# Editing a nanobody against a Chloroflexota DUF6883 protein

The target was a DUF6883 domain-containing protein from Chloroflexota, possibly just one domain of it.

Target sequence: MRIIGEVVIPPDKLSRYLLVWRPKSDKSQFLAQAGFTTQNTTDLDRALRRLVIENDAIPDRRDEYGQFVQIEGLLTGPSATLHVVIVWIRPANDARFRFVTLKPAR

Starting nanobody, numbered sequentially rather than by an antibody scheme: EVQLVESGGGLVQAGGSLRLSCAASGSVFSIAKVGWYRQAPGKQRVVVASISRSGTAQYSNSVKGRFTISRDNAKNTVYLQMNSLKPEDTAVYYCWLWLGGDRRYWGQGTQVTVSS

Folding the sequences together gives this model.
């Protein structure tokens, strides 16, 4: 299926989670390989939104929080291209898909 | 189980062209995203291109404009047309097929060597 309409990407997910080093489940070193840092969070936001536009969403599980979907694609950064899976949720009481996380495609 | 078989690799002069093919077994090809990775000697595998089940293609920066991915669902085959080849393109090229989640399958690889 395709996600239609705007998605929700909370700015703090980019600036305080994805791009900041963490002792567990760190995403920042992976994203830095493509040149994404806390100094270009708008570039990451734009790149994530392009993936939503360019790729089909694959239904995953549904639970009490909502419908999860995955988008797999090529995330193009300033210095390299990464192969990623992005996890989204459509909450039970909202029409908009919300960013959950990303991970390397394996 | 899905099996993937690459063909079309070889030795080519810089500036030349090659066309890779990858044939998939089974009935799942038409519903899958498919693509290519490559691994140069001493380096990690990196993504080259992908194409969705509906035909939308994506490319890494290093090959955009020179490589074209396409698919033929009737033949269960994905192609990579490689033009304007450079020595940097020398690698083992692997096709892959993705059905969502952890369901990803890899071919055995085909060698591409670009001489200067």
């Amino acid at each position: 299926m395709r996600i239609i309409g705007e998605v929700v990407i909370p700015p703090d997910k980019l600036s305080r989670y994805l791009l900041v080093w963490r002792p567990k489940s760190d995403k920042s070193q992976f994203l830095a390989q493509a040149g994404f840092t806390t100094q270009n969070t708008t570039d990451l936001d734009r790149a994530l939104r392009r993936l939503v536009i360019e790729n089909d969403a694959i239904p995953d599980r549904r639970d009490e929080y909502g419908q999860f979907v995955q988008i797999e694609g090529l995330l193009t950064g300033p210095s390299a291209t990464l192969h990623v899976v992005i996890v989204w949720i459509r909450p039970a009481n909202d029409a908009r898909f919300r960013f959950v996380t990303l991970k390397p495609a394996r | 189980e899905v099996q993937l078989v690459e063909s079309g690799g070889g030795l080519v002069q810089a500036g030349g062209s090659l066309r890779l093919s990858c044939a998939a077994s089974g009935s799942v090809f038409s519903i899958a995203k498919v693509g290519w990775y490559r691994q140069a000697p001493g380096k990690q595998r990196v993504v080259v291109a992908s194409i969705s089940r509906s035909g939308t293609a994506q490319y890494s920066n290093s090959v955009k404009g020179r490589f074209t991915i396409s698919r033929d669902n009737a033949k269960n085959t994905v192609y990579l047309q490689m033009n304007s080849l450079k020595p940097e393109d020398t690698a083992v090229y692997y096709c892959w097929l993705w059905l969502g989640g952890d369901r990803r399958y890899w071919g055995q690889g085909t060698q591409v060597t670009v001489s200067s």

All structures and outcomes here were computed rather than measured, so real binding may differ.

## Trial 1: G101Q

Binder G101, in CDR3, only grazed target Q70 before it was changed to glutamine. A note on G101Q: predicted binding went up, and the edit entered the working design.

Q101 hydrogen-bonded to the backbone of target P59, while its own backbone bonded to target Q70. Those bonds may have helped, though simply replacing a flexible glycine could also have steadied the loop.

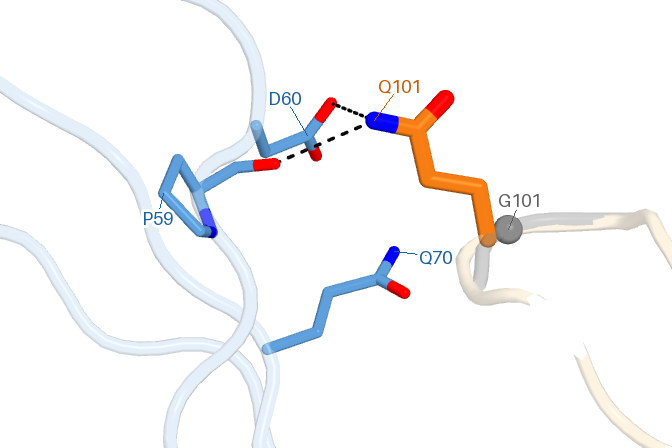
G101Q, with the old residue in gray, the new one in orange and target P59, D60 and Q70 in blue. In every panel, a dashed line is a polar contact in that particular model; the text counts only contacts that most of the models share.

## Trial 2: Y59Q and Q101T

This trial edited binder Y59, a CDR2 residue that brushed target L74, along with Q101, which bonded to target P59 and Q70. Against the target, the variant was predicted to perform on par with the working design, and neither edit was kept.

Q59 stayed marginal, T101 made no lasting contact, and binder Q58 lost its hydrogen bond to target N55. Meanwhile, binder R53 gained a salt bridge to target D56, and binder N61 a hydrogen bond to target T81. Either the gains offset the losses, or the particular bonds of Q101 mattered little.

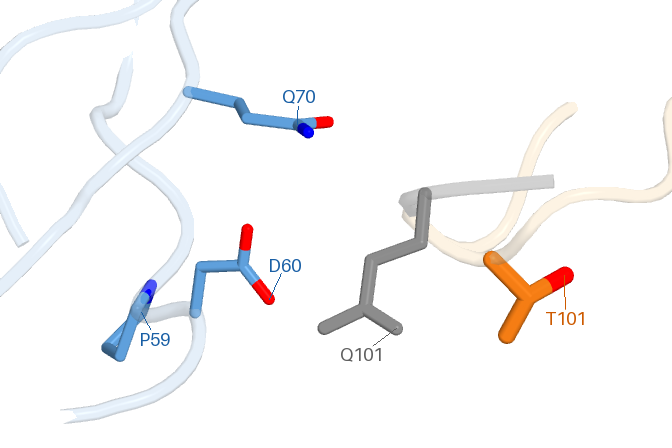
Q101T with target P59, D60 and Q70.

## Trial 3: Y59G

Here binder Y59, at the fringe of target L74, became glycine. What Y59G did to predicted binding was essentially nothing, so the working design kept its tyrosine.

G59 was similarly peripheral, and the bond from binder Q58 to target N55 again disappeared. Apparently neither that bond nor the aromatic ring contributed much.

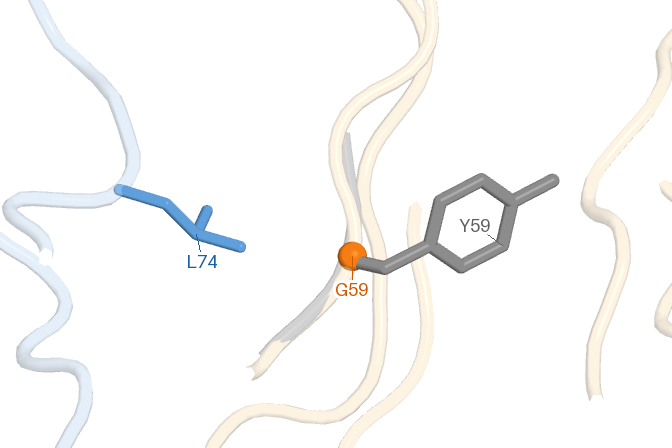
Y59G beside target L74.

## Trial 4: R104Y

Binder R104, in CDR3, formed a salt bridge with target E72 and a hydrogen bond to the backbone of target R106. The takeaway for R104Y was that predicted binding deteriorated sharply, and arginine stayed.

The variant could not be placed reliably on the target, leaving no new contacts to read. Tyrosine cannot supply a positive charge to pair with E72, which is a plausible cause of the drop.

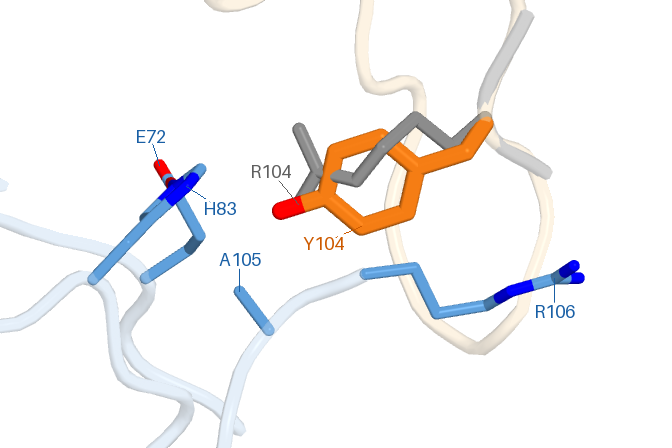
R104Y with target E72, H83, A105 and R106.

## Trial 5: Q101V

Valine replaced binder Q101, the hydrogen-bonding partner of target P59 and Q70. The computed binding verdict on Q101V was steady, and the working design retained glutamine.

V101 rested against target D60 and Q70 without the earlier hydrogen bonds. Modest packing seemed to serve equally well, suggesting that the advantage over glycine did not require a polar side chain.

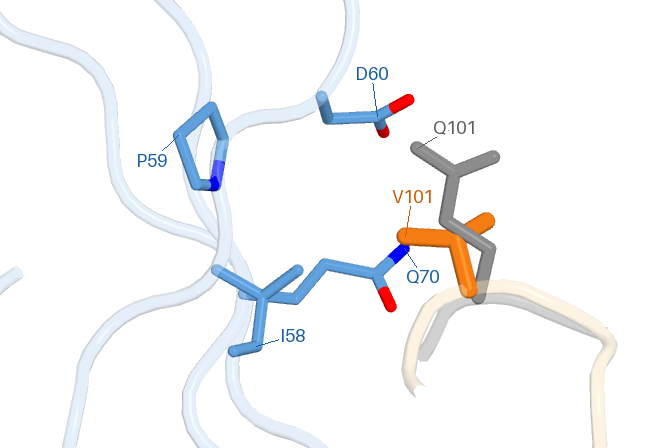
Q101V among target I58, P59, D60 and Q70.

## Trial 6: Y59P

Binder Y59, with its glancing contact to target L74, was changed to proline. A note on Y59P: expected binding went far down, and the edit was dropped.

No dependable bound arrangement emerged. Since glutamine and glycine had been tolerated, the trouble probably lay in the backbone. Proline restricts backbone angles and lacks an amide hydrogen, so it could have distorted the stretch carrying the binder's contact residues Q58, S60 and N61.

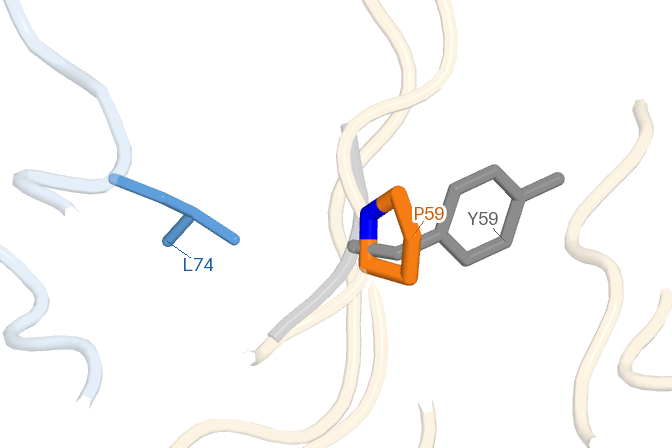
Y59P beside target L74.

## Trial 7: K33N and S50L

Binder K33, in CDR1, made a salt bridge with target E72 and hydrogen-bonded to its backbone and to target N55. Binder S50, in CDR2, scarcely reached target L74. Against the target, the K33N and S50L variant was predicted to perform far better than the working design, and both edits were carried forward.

N33 hydrogen-bonded to E72, and L50 packed against L74. Nearby, binder R53 settled against target D56, while binder S54 gained hydrogen bonds to target R2 and, through its backbone, D56. Leucine plausibly gave L74 a better hydrophobic partner, and the shorter asparagine may have let CDR2 sit closer. Because the edits came together, neither can take the credit alone.

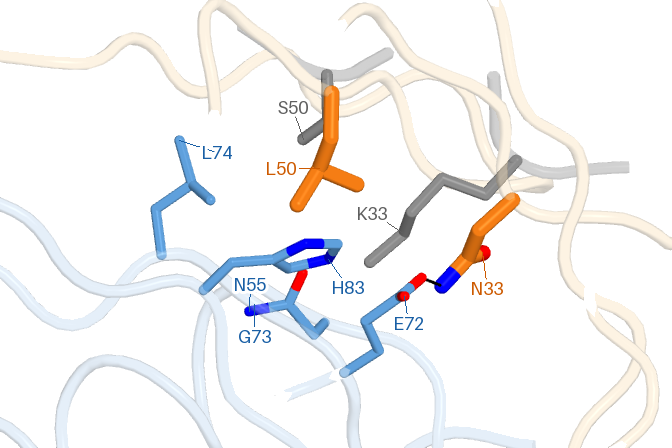
K33N and S50L with target N55, E72, G73, L74 and H83.

## Trial 8: S54H and W98V

Binder S54, in CDR2, hydrogen-bonded to target R2 and D56, while W98, in CDR3, lay across target I58, Q70, E72 and V85. The takeaway for S54H with W98V was a steep deterioration in modelled binding, so both were discarded.

The prediction gave no trustworthy complex. Valine is too small to cover the same surface as tryptophan, and histidine may not have fitted where serine bonded. Either edit, or both, could have been responsible.

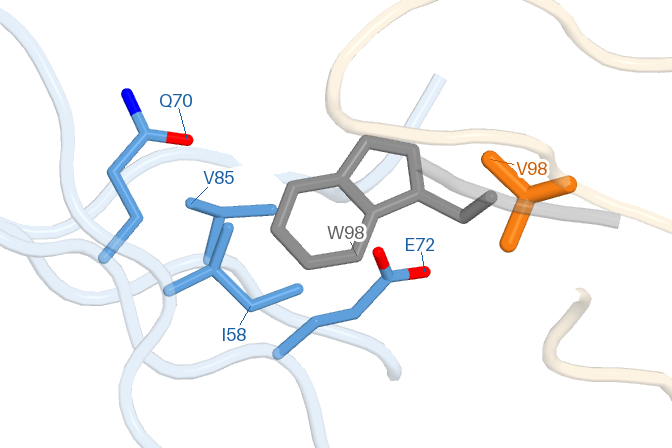
W98V with target I58, Q70, E72 and V85.

## Trial 9: Y59G

Y59G was tried again, now alongside N33 and L50, with binder Y59 still only skimming target L74. Relative to the working design, it did essentially nothing to predicted binding and was not adopted.

G59 remained at the edge of L74. The same result in a second background strengthened the inference that this side chain did little at the interface.

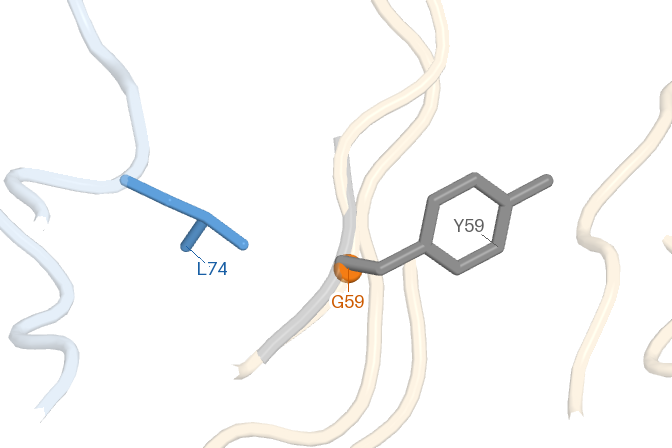
Y59G and the neighboring target residue L74.

## Trial 10: T56H and Q101Y

Binder T56, in CDR2, hydrogen-bonded to target R2 and leaned on target E54. Binder Q101 by now packed against and bonded to target D60, with its backbone still bonded to target Q70. The verdict on T56H with Q101Y was that predicted binding worsened, and the pair was left behind.

H56 still touched E54, and Y101 preserved the D60 packing and the Q70 bond. The side-chain hydrogen bonds to R2 and D60 were gone, however. Their loss or the bulk of the new rings may explain the decline, which cannot be assigned to one edit.

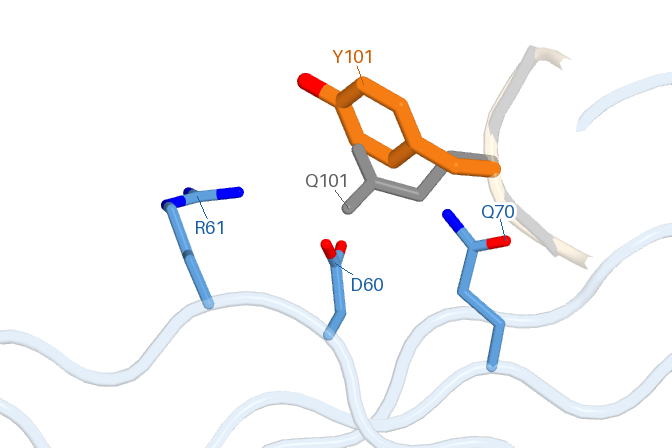
Q101Y with target D60, R61 and Q70.

## Trial 11: S54Y

Tyrosine replaced binder S54, whose hydroxyl bonded to target R2 and D56 and whose backbone also bonded to D56. A note on S54Y: computed binding went down, so serine stayed.

Y54 lay against D56 without those hydrogen bonds, and binder R53 lost its own packing there. Tyrosine also has a hydroxyl, but probably held it too far from the backbone to reach the same partners.

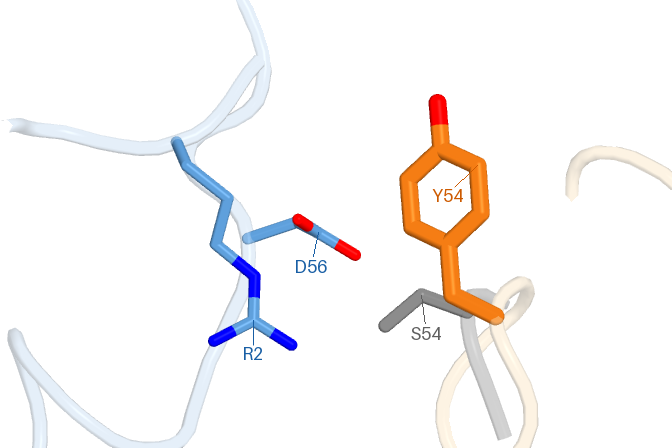
S54Y with target R2 and D56.

## Trial 12: S54W

The same binder serine, bonded to target R2 and D56, next became tryptophan. Against the target, the S54W variant was expected to perform worse than the working design and was set aside.

W54 also traded the hydrogen bonds for packing against D56. Binder R53 lost no contact this time, so the shared problem with these aromatics appeared to be the loss of serine's short-range polar bonds.

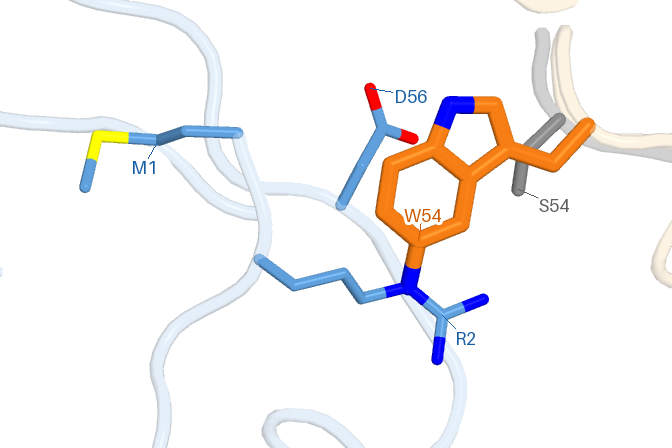
S54W with target M1, R2 and D56.

## Trial 13: W98E

Binder W98, covering target I58, Q70, E72 and V85, was changed to glutamate. What W98E did to predicted binding was reduce it greatly, and the working design kept tryptophan.

No convincing placement on the target was found. Glutamate would remove the broad cover over hydrophobic I58 and V85 and bring a negative charge near E72, both likely penalties. This single edit showed that position 98 was sensitive in its own right.

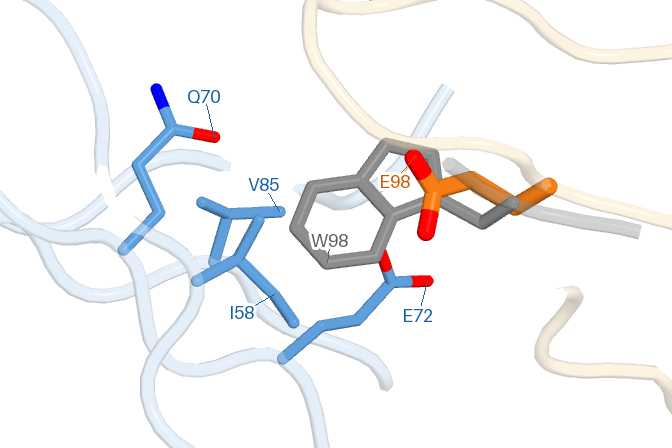
W98E among target I58, Q70, E72 and V85.

## Trial 14: S52N

Binder S52, in CDR2, made only faint contact with target N55 and D56. The takeaway for S52N was that modelled binding improved, and the edit joined the working design.

N52 hydrogen-bonded to target N55 and the backbone of target E54, although binder T56 lost its bond to target R2. Asparagine reaches a little farther than serine, and its amide both donates and accepts hydrogen bonds, which probably let it bridge a small polar gap.

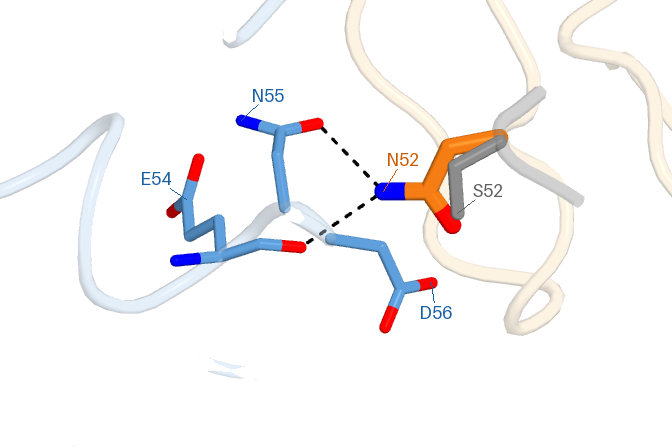
S52N with target E54, N55 and D56.

## Trial 15: L50F

Binder L50 sat against target E72 and L74 before being enlarged to phenylalanine. The verdict on L50F was that expected binding worsened, so leucine was retained.

F50 touched target G73 as well as E72 and L74, and binder Q58 gained a hydrogen bond to target E54. However, binder framework residues S60 and N61 lost their contacts with target T81. The larger ring may have tilted the nanobody, gaining local contact at the expense of another part of the interface.

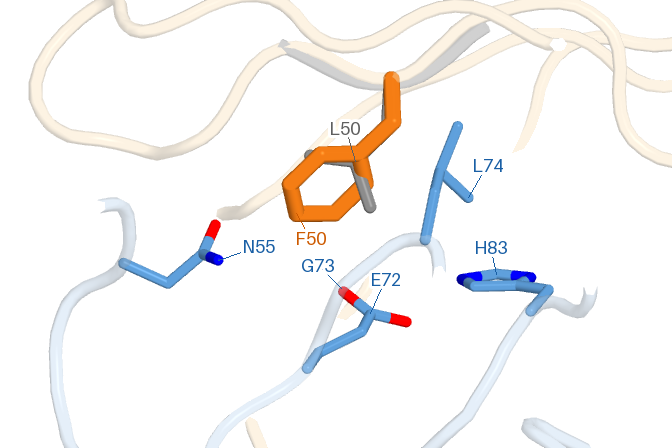
L50F with target N55, E72, G73, L74 and H83.

## Trial 16: T56D

Binder T56, now only lightly touching target R2 and E54, became aspartate. A note on T56D: predicted binding went down steeply, and the edit was not kept.

The new aspartate formed a salt bridge with target R2, and binder W106 gained packing against target R106. But the aspartate also sat near the target's own D56. Binder N52 lost its bonds to target E54 and N55, and binder R53 came away from target D56. Repulsion between like charges likely disrupted CDR2 by more than the salt bridge could repay.

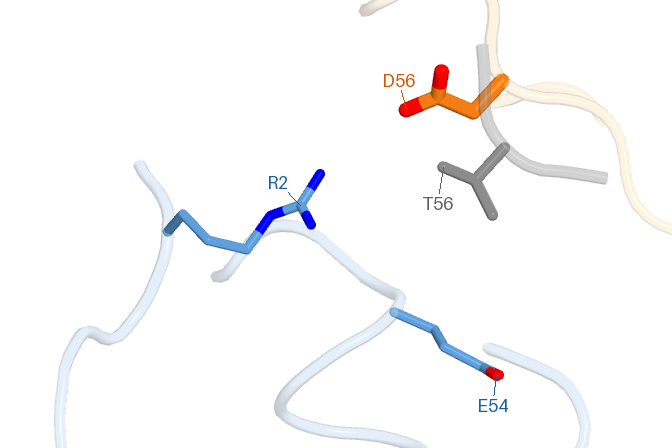
T56D with target R2 and E54.

## Trial 17: Q58R and W98R

Binder Q58, in CDR2, packed against target L74 and hydrogen-bonded to its backbone and to target N55. Binder W98 still spanned target I58, Q70, E72 and V85. Against the target, the Q58R and W98R variant was predicted to perform far worse than the working design, and neither edit was adopted.

R58 still touched L74 but bonded to the backbone of target E54 instead. R98 made a salt bridge with E72 and a hydrogen bond to Q70, giving up I58 and V85. Binder Y37, Q101 and R104 gained contacts, but L50 lost its packing and N52 its bond to E54. The new interactions apparently could not replace the hydrophobic fit, though the share of each edit is unknown.

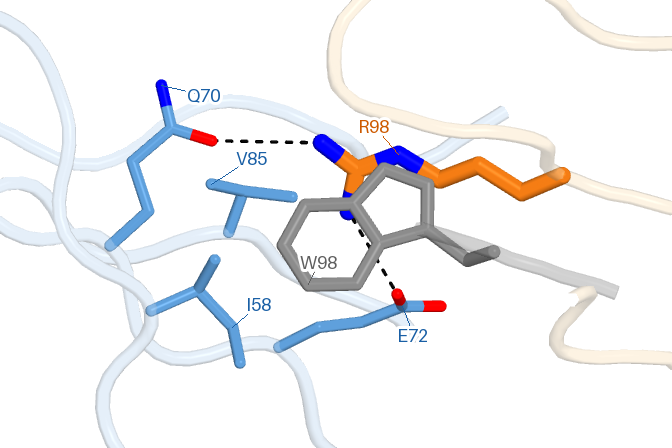
W98R with target I58, Q70, E72 and V85.

## The final design and what this target wants

The best design came from trial 14 and carried K33N, S50L, S52N and G101Q. It was predicted to bind far better than the start, with a confidently modelled interface.

Final sequence: EVQLVESGGGLVQAGGSLRLSCAASGSVFSIANVGWYRQAPGKQRVVVALINRSGTAQYSNSVKGRFTISRDNAKNTVYLQMNSLKPEDTAVYYCWLWLGQDRRYWGQGTQVTVSS

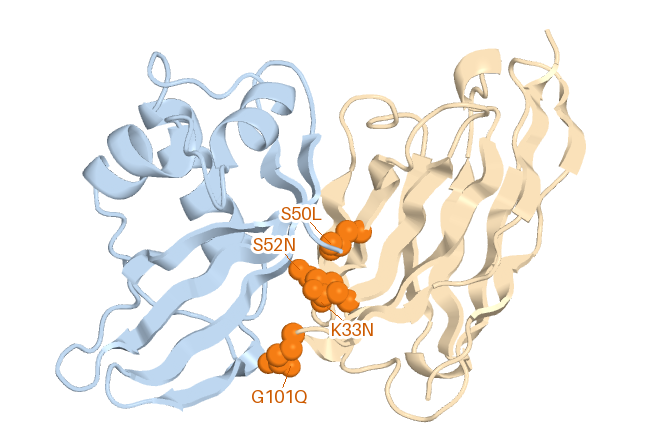
The final complex, with the target in pale blue, the binder in pale orange and side chains that differ from the start as orange spheres.

The predictions favored a well-fitted hydrophobic center. Binder W98 covered target I58 and V85, and leucine at 50 suited target L74 better than phenylalanine did. Target E72 was met by positive R104 and neutral, polar N33. The binder's Y37, V47 and W96 contacted target H83, and S60 and N61 contacted target T81, but these positions were never edited.

Around target R2 and E54 through D56, the predictions preferred small, neutral hydrogen-bonding side chains: asparagine at binder position 52 and serine at 54. Binder position 101 was more permissive, with glutamine beating glycine and valine doing about as well as glutamine.

In the binder, the predictions argued against aromatics at 54, a negative charge at 56, proline at the otherwise tolerant position 59, and giving up W98 or R104. Extra contacts, even salt bridges, were no guarantee of better predicted binding when existing ones were lost along the way.